# A minibinder against the helical face of a HEAT repeat protein

A phenylalanine projects from a helix in the middle of this binding site, surrounded by other aromatic rings and by glutamates. It belongs to a HEAT repeat domain-containing protein from Bacteroidia, here the target of an 83-residue minibinder.

Target sequence: MSNISKKDLHNAIILGLNSTDDKVVLDSINQLRKDGKSEDITLLLDLMISNSGREIQSTIHSFLADLKNQDTDKIIIKAIGDDKYIAIRKILIAICWEASIDFSKYISTFVDLVIESDFEISFEAFTVIENLTEKISEEVKPTEMAKLKDAISGASPEKKGLIHEAIHIIEQL

Starting binder: MTREEYEAAARFSEFLVDEDIFRRAVEIVVERDDEGRAWLVLRDADGNELKAYELSPDKPKRGKISLRVAGLLVSYFFILKAR

All structures and effects described here come from computation, and none has been measured in an experiment. Each variant is made from the working design, meaning the best one so far, and is compared with it.

## The third helix and the aromatic face

The binder's third helix lies across that central phenylalanine, target F123. The substitution V69→L lengthens a binder valine that rests against the ring. Predicted binding is far weaker, and V69 stays. The variant has no reliable placement on the target, which suggests that the spot has little room for a larger side chain.

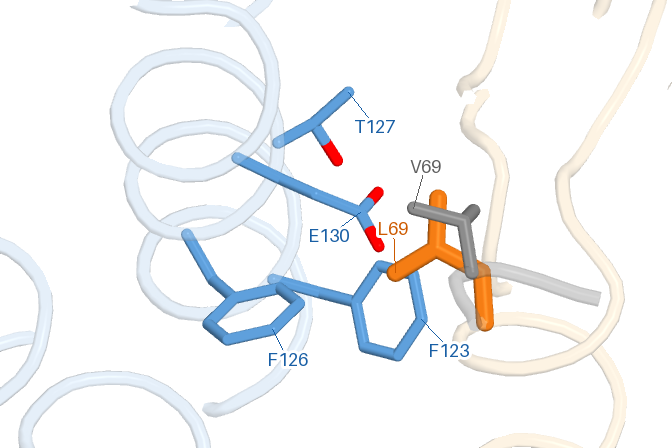
Binder V69→L beside target F123, F126, T127 and E130, with the old side chain gray, the new one orange and target residues blue. Throughout, dashed lines are the polar contacts of just the one model drawn; the text goes by what most predictions agree on, which may be fewer bonds.

Farther along the helix, Y76→I replaces a tyrosine lying against target F119 and E158. This variant ranks far worse. No convincing complex emerges, perhaps because a short, β-branched side chain cannot cover the surface that the ring does.

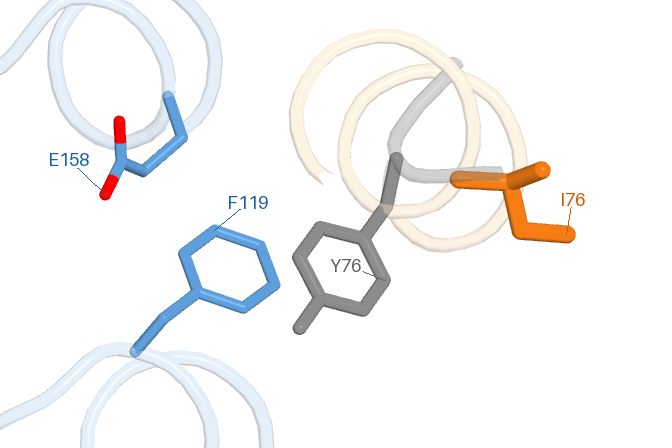
Binder Y76→I with target F119 and E158.

The same tyrosine changes in Y76→L, paired with K59→Y at a loop lysine that touches target N131. The pair is a predicted loss and is dropped. L76 still reaches F119 and E158, but Y59 finds no lasting partner, and binder P60 loses target W97. Both results at position 76 fit a preference for the ring, although the two substitutions here cannot be separated.

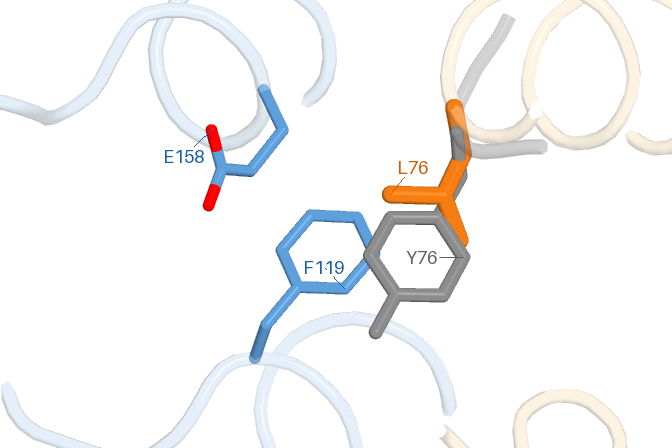
Binder Y76→L with target F119 and E158.

## The early loop and the helix around F123

A loop near the binder's N terminus also meets the aromatic face. V17→R puts a charge where valine nestles among target F119, E120 and F123. The variant is expected to be a much weaker binder. It cannot be placed with confidence, so despite the nearby glutamate, this niche probably needs something compact and nonpolar.

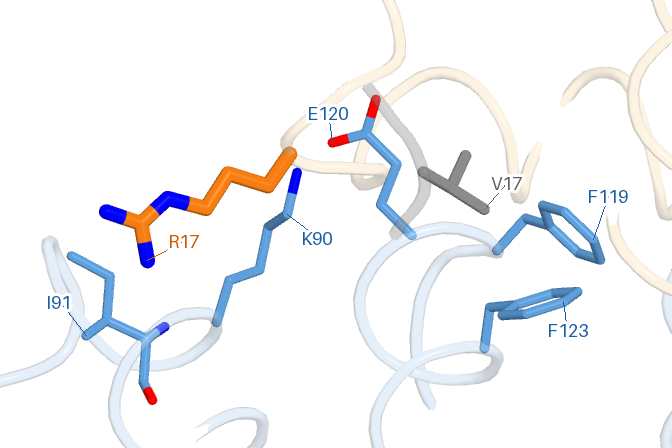
Binder V17→R, overlaid on the working design's pose, with target K90, I91, F119, E120 and F123.

Next door, L16→V shortens a leucine that contacts target W97, F123, E124 and T127 and makes a backbone hydrogen bond to E124. The ranking is essentially unchanged, and the working design keeps leucine. Valine preserves all of this except the T127 contact, while binder E19 settles against target E120 and binder R68 gains a salt bridge to target E130. A smaller hydrophobic group apparently does most of the job.

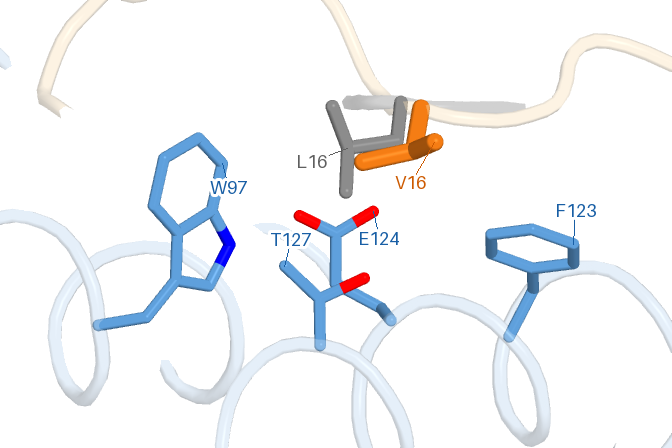
Binder L16→V with target W97, F123, E124 and T127.

On the third helix, L72→V makes the same change at a leucine spanning target F123, F126 and E165. The predicted loss is large, and L72 is retained. There is no trustworthy pose to inspect, but valine likely falls short of the rings, and it is also less suited to a helix.

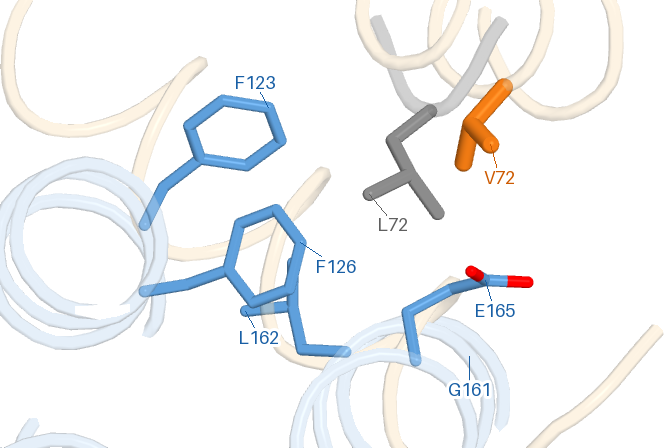
Binder L72→V, overlaid on the working design's pose, with target F123, F126, G161, L162 and E165.

V17→H brings an imidazole to the valine's place among target F119, E120 and F123. Predicted binding is much weaker. As with arginine, the binder finds no well-defined position, consistent with a niche that tolerates added bulk or polarity poorly.

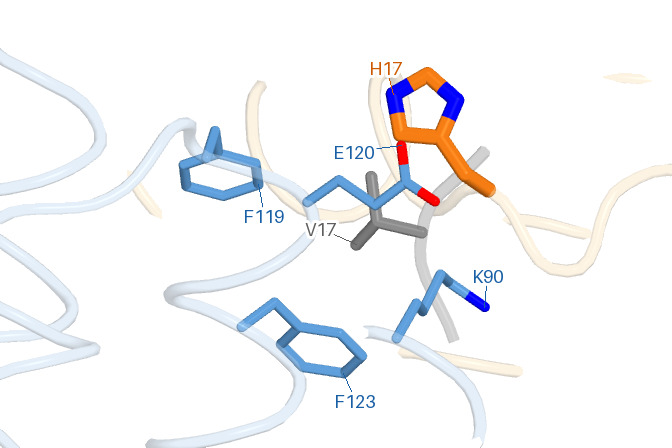
Binder V17→H with target K90, F119, E120 and F123.

## The loops and the rim of the site

S13→M alters a binder loop serine that has no persistent contact with the target. The variant ranks far worse and is set aside. Methionine finds no partner either, but the pose shifts: binder P60 picks up target T127, binder F15 leaves target K90, and binder L16 loses both W97 and its backbone bond to E124. The serine may therefore matter indirectly, by shaping the loop.

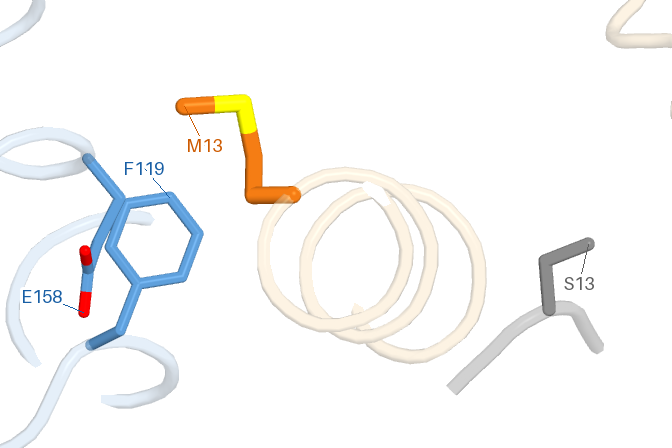
Binder S13→M, with the earlier binder overlaid on the new pose, and target F119 and E158.

In the loop before the third helix, K61→Y replaces a lysine that only grazes target W97 and E98. This is a predicted gain, and the variant becomes the working design. The tyrosine itself merely brushes W97 and N131, but binder P60 now meets target T127 and E130, and binder F12 meets target A65. The benefit plausibly comes from better seating of these other residues.

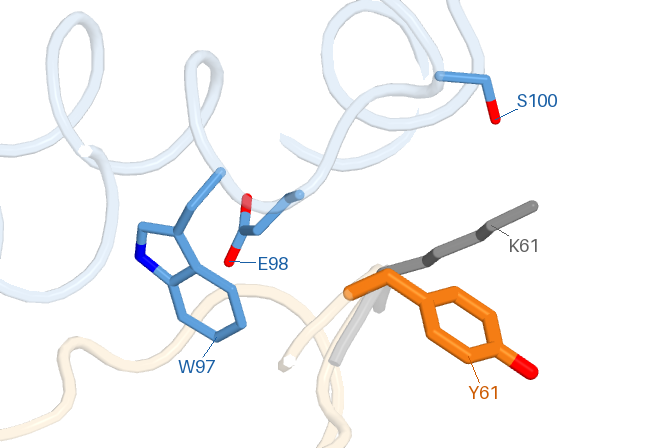
Binder K61→Y with target W97, E98 and S100.

E19→N neutralizes a glutamate in the binder's second helix that makes a backbone hydrogen bond to target E120 while lying close to its negative charge. The result is expected to be a far weaker binder, so E19 remains. No dependable pose is found. Removing a repulsion ought to help, and the contacts do not explain the loss.

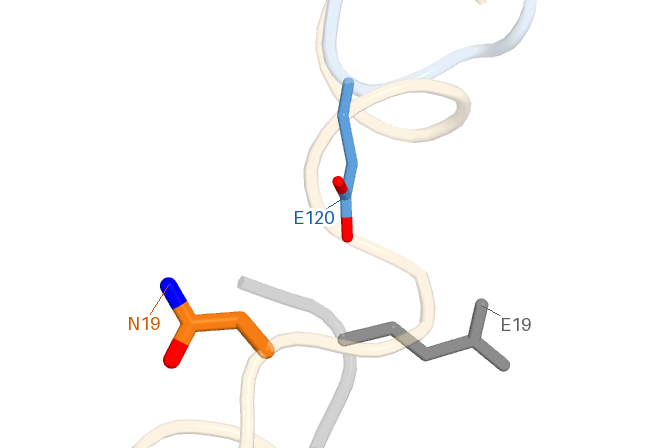
Binder E19→N, overlaid on the working design's pose, with target E120.

F15→G and P60→S change both loops together. The phenylalanine lies against target K90 and I91, and the proline against target W97, T127, E130 and N131. Predicted binding is stronger, and both substitutions are carried forward. S60 keeps W97, makes backbone hydrogen bonds to E130 and N131, and adds a side-chain bond to E130. G15 just skims target E124, while binder V17 gains a backbone bond to K90 and binder V69 reaches E130. Serine offers an amide hydrogen and a hydroxyl that proline lacks, and glycine may let its loop draw closer, but neither can be credited alone.

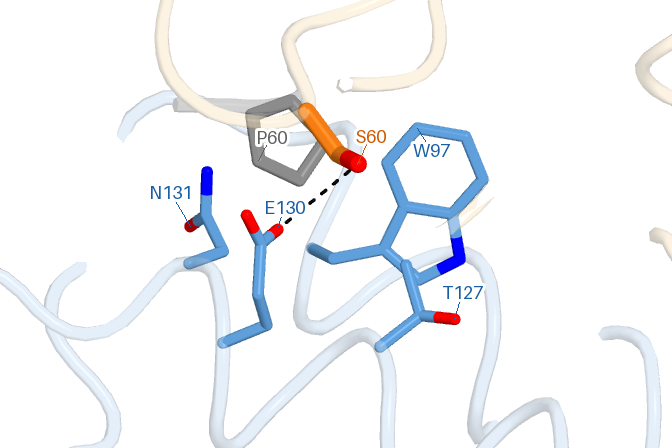
Binder P60→S with target W97, T127, E130 and N131.

## The first helix and the central contacts

R11→K keeps the positive charge at a first-helix position in glancing contact with target H61. The variant ranks about the same and is not adopted. Lysine holds no stable contact, while binder Y6 comes against target R54. The arginine's light touch seems to contribute little.

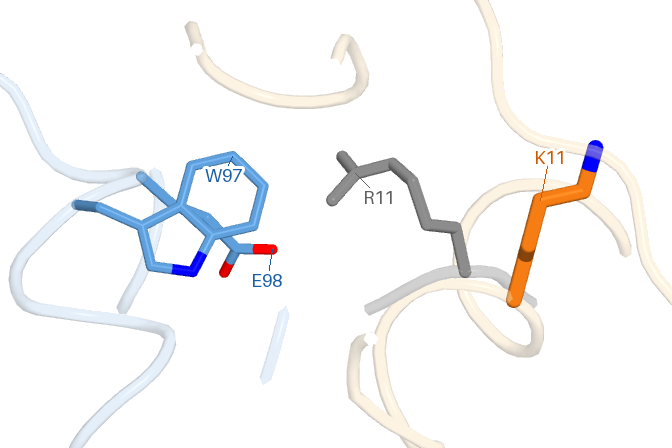
Binder R11→K with target W97 and E98.

L16→R places a long, charged side chain where leucine sits among target W97, F123, E124 and T127. A large predicted loss follows, and leucine stays. Arginine retains the backbone bond to E124 and even forms a salt bridge with target E98, but it gives up T127. Binder L72 also loses F123, and binder V69 loses target E130. Since valine forgoes T127 without penalty, the likelier cause is charge and bulk disturbing the hydrophobic center.

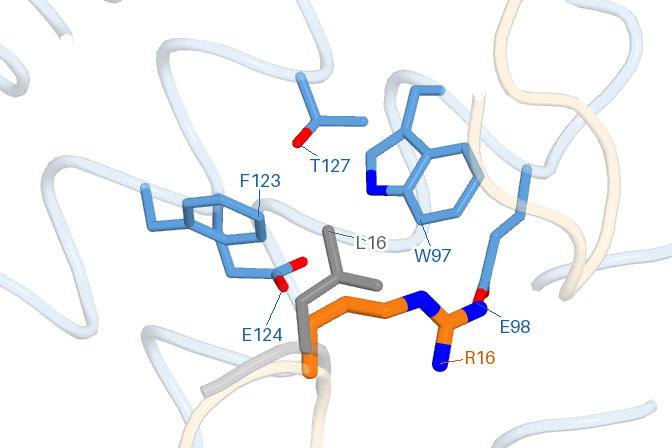
Binder L16→R with target W97, E98, F123, E124 and T127.

V69→Y introduces a ring at the valine that now touches target F123 and E130. It ranks far worse, leaving V69 in place. Tyrosine adds contacts with target F126 and T127 and a hydrogen bond to E130, yet binder S60 comes off target W97 and binder R68 comes off F126. As with leucine here, size is the probable problem, with the new contacts coming at the neighbors' expense.

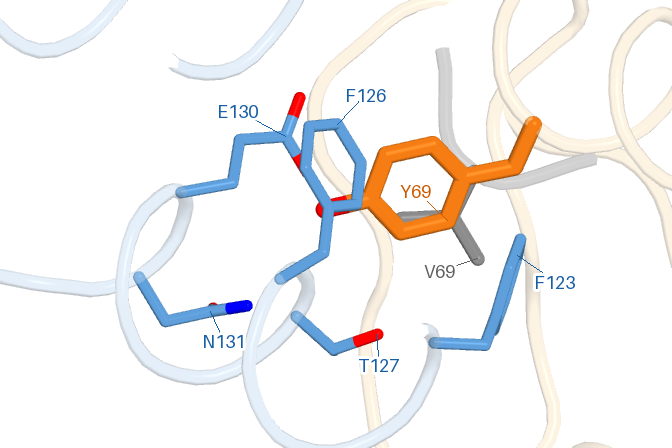
Binder V69→Y with target F123, F126, T127, E130 and N131.

F12→S removes a ring from the first helix, where phenylalanine leans on target H61 and S62 and makes a backbone hydrogen bond to H61. The variant is expected to be a stronger binder and becomes the working design. Serine has no sustained target contact, but binder E14 now meets target I91, and binder R62 hydrogen-bonds to target S100. Releasing the peripheral contact may allow both loops to settle more favorably.

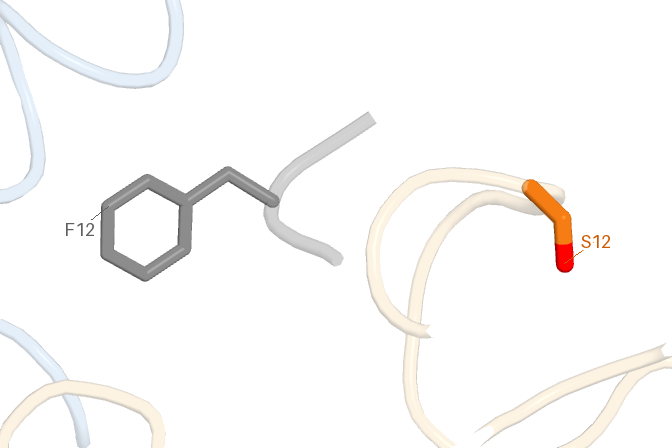
Binder F12→S, with the earlier binder overlaid on the new pose and no target residue near enough to draw.

## The interface as a whole

The best design overall carries F12→S, F15→G, P60→S and K61→Y. It ranks far better than the start, and its interface is predicted with confidence.

Final binder: MTREEYEAAARSSEGLVDEDIFRRAVEIVVERDDEGRAWLVLRDADGNELKAYELSPDKSYRGKISLRVAGLLVSYFFILKAR

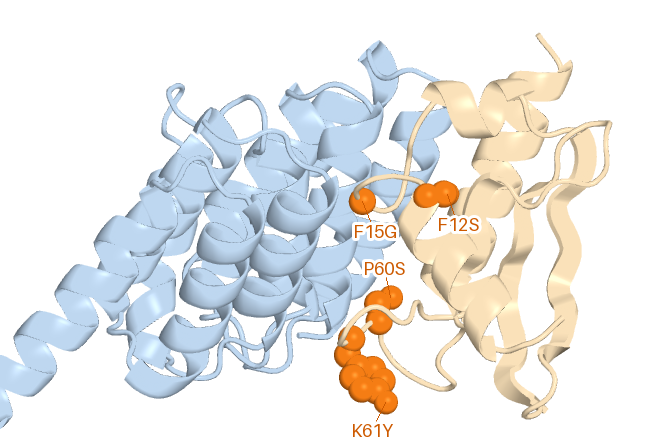
The final complex, with the target pale blue, the binder pale orange and side chains that differ from the start as orange spheres.

The predictions favor closely fitted aliphatic side chains around target F123, supplied by binder L16, V17, V69, L72 and L73. Among the residues tried, valine suits positions 17 and 69, leucine suits 72, and either serves at 16. Tyrosine is preferred at 76, against target F119 and E158.

Around this center, the favored design holds its loops with backbone hydrogen bonds: binder E14 and V17 to target K90, binder L16 to target E124, and a small polar serine at binder position 60 to target E130 and N131. Binder R62, R68 and R83 form salt bridges with the target's acidic rim, although no variant tests them. Binder S13 and E19 are worth keeping even though their side-chain contacts would not suggest it, whereas the phenylalanines at 12 and 15 appear dispensable.

The predictions argue against arginine at 16, large polar residues at 17, extra bulk at 69 and shorter, β-branched side chains at 72 or 76. They favor an undisturbed fit around target F123 over an added salt bridge or hydrogen bond that displaces its neighbors.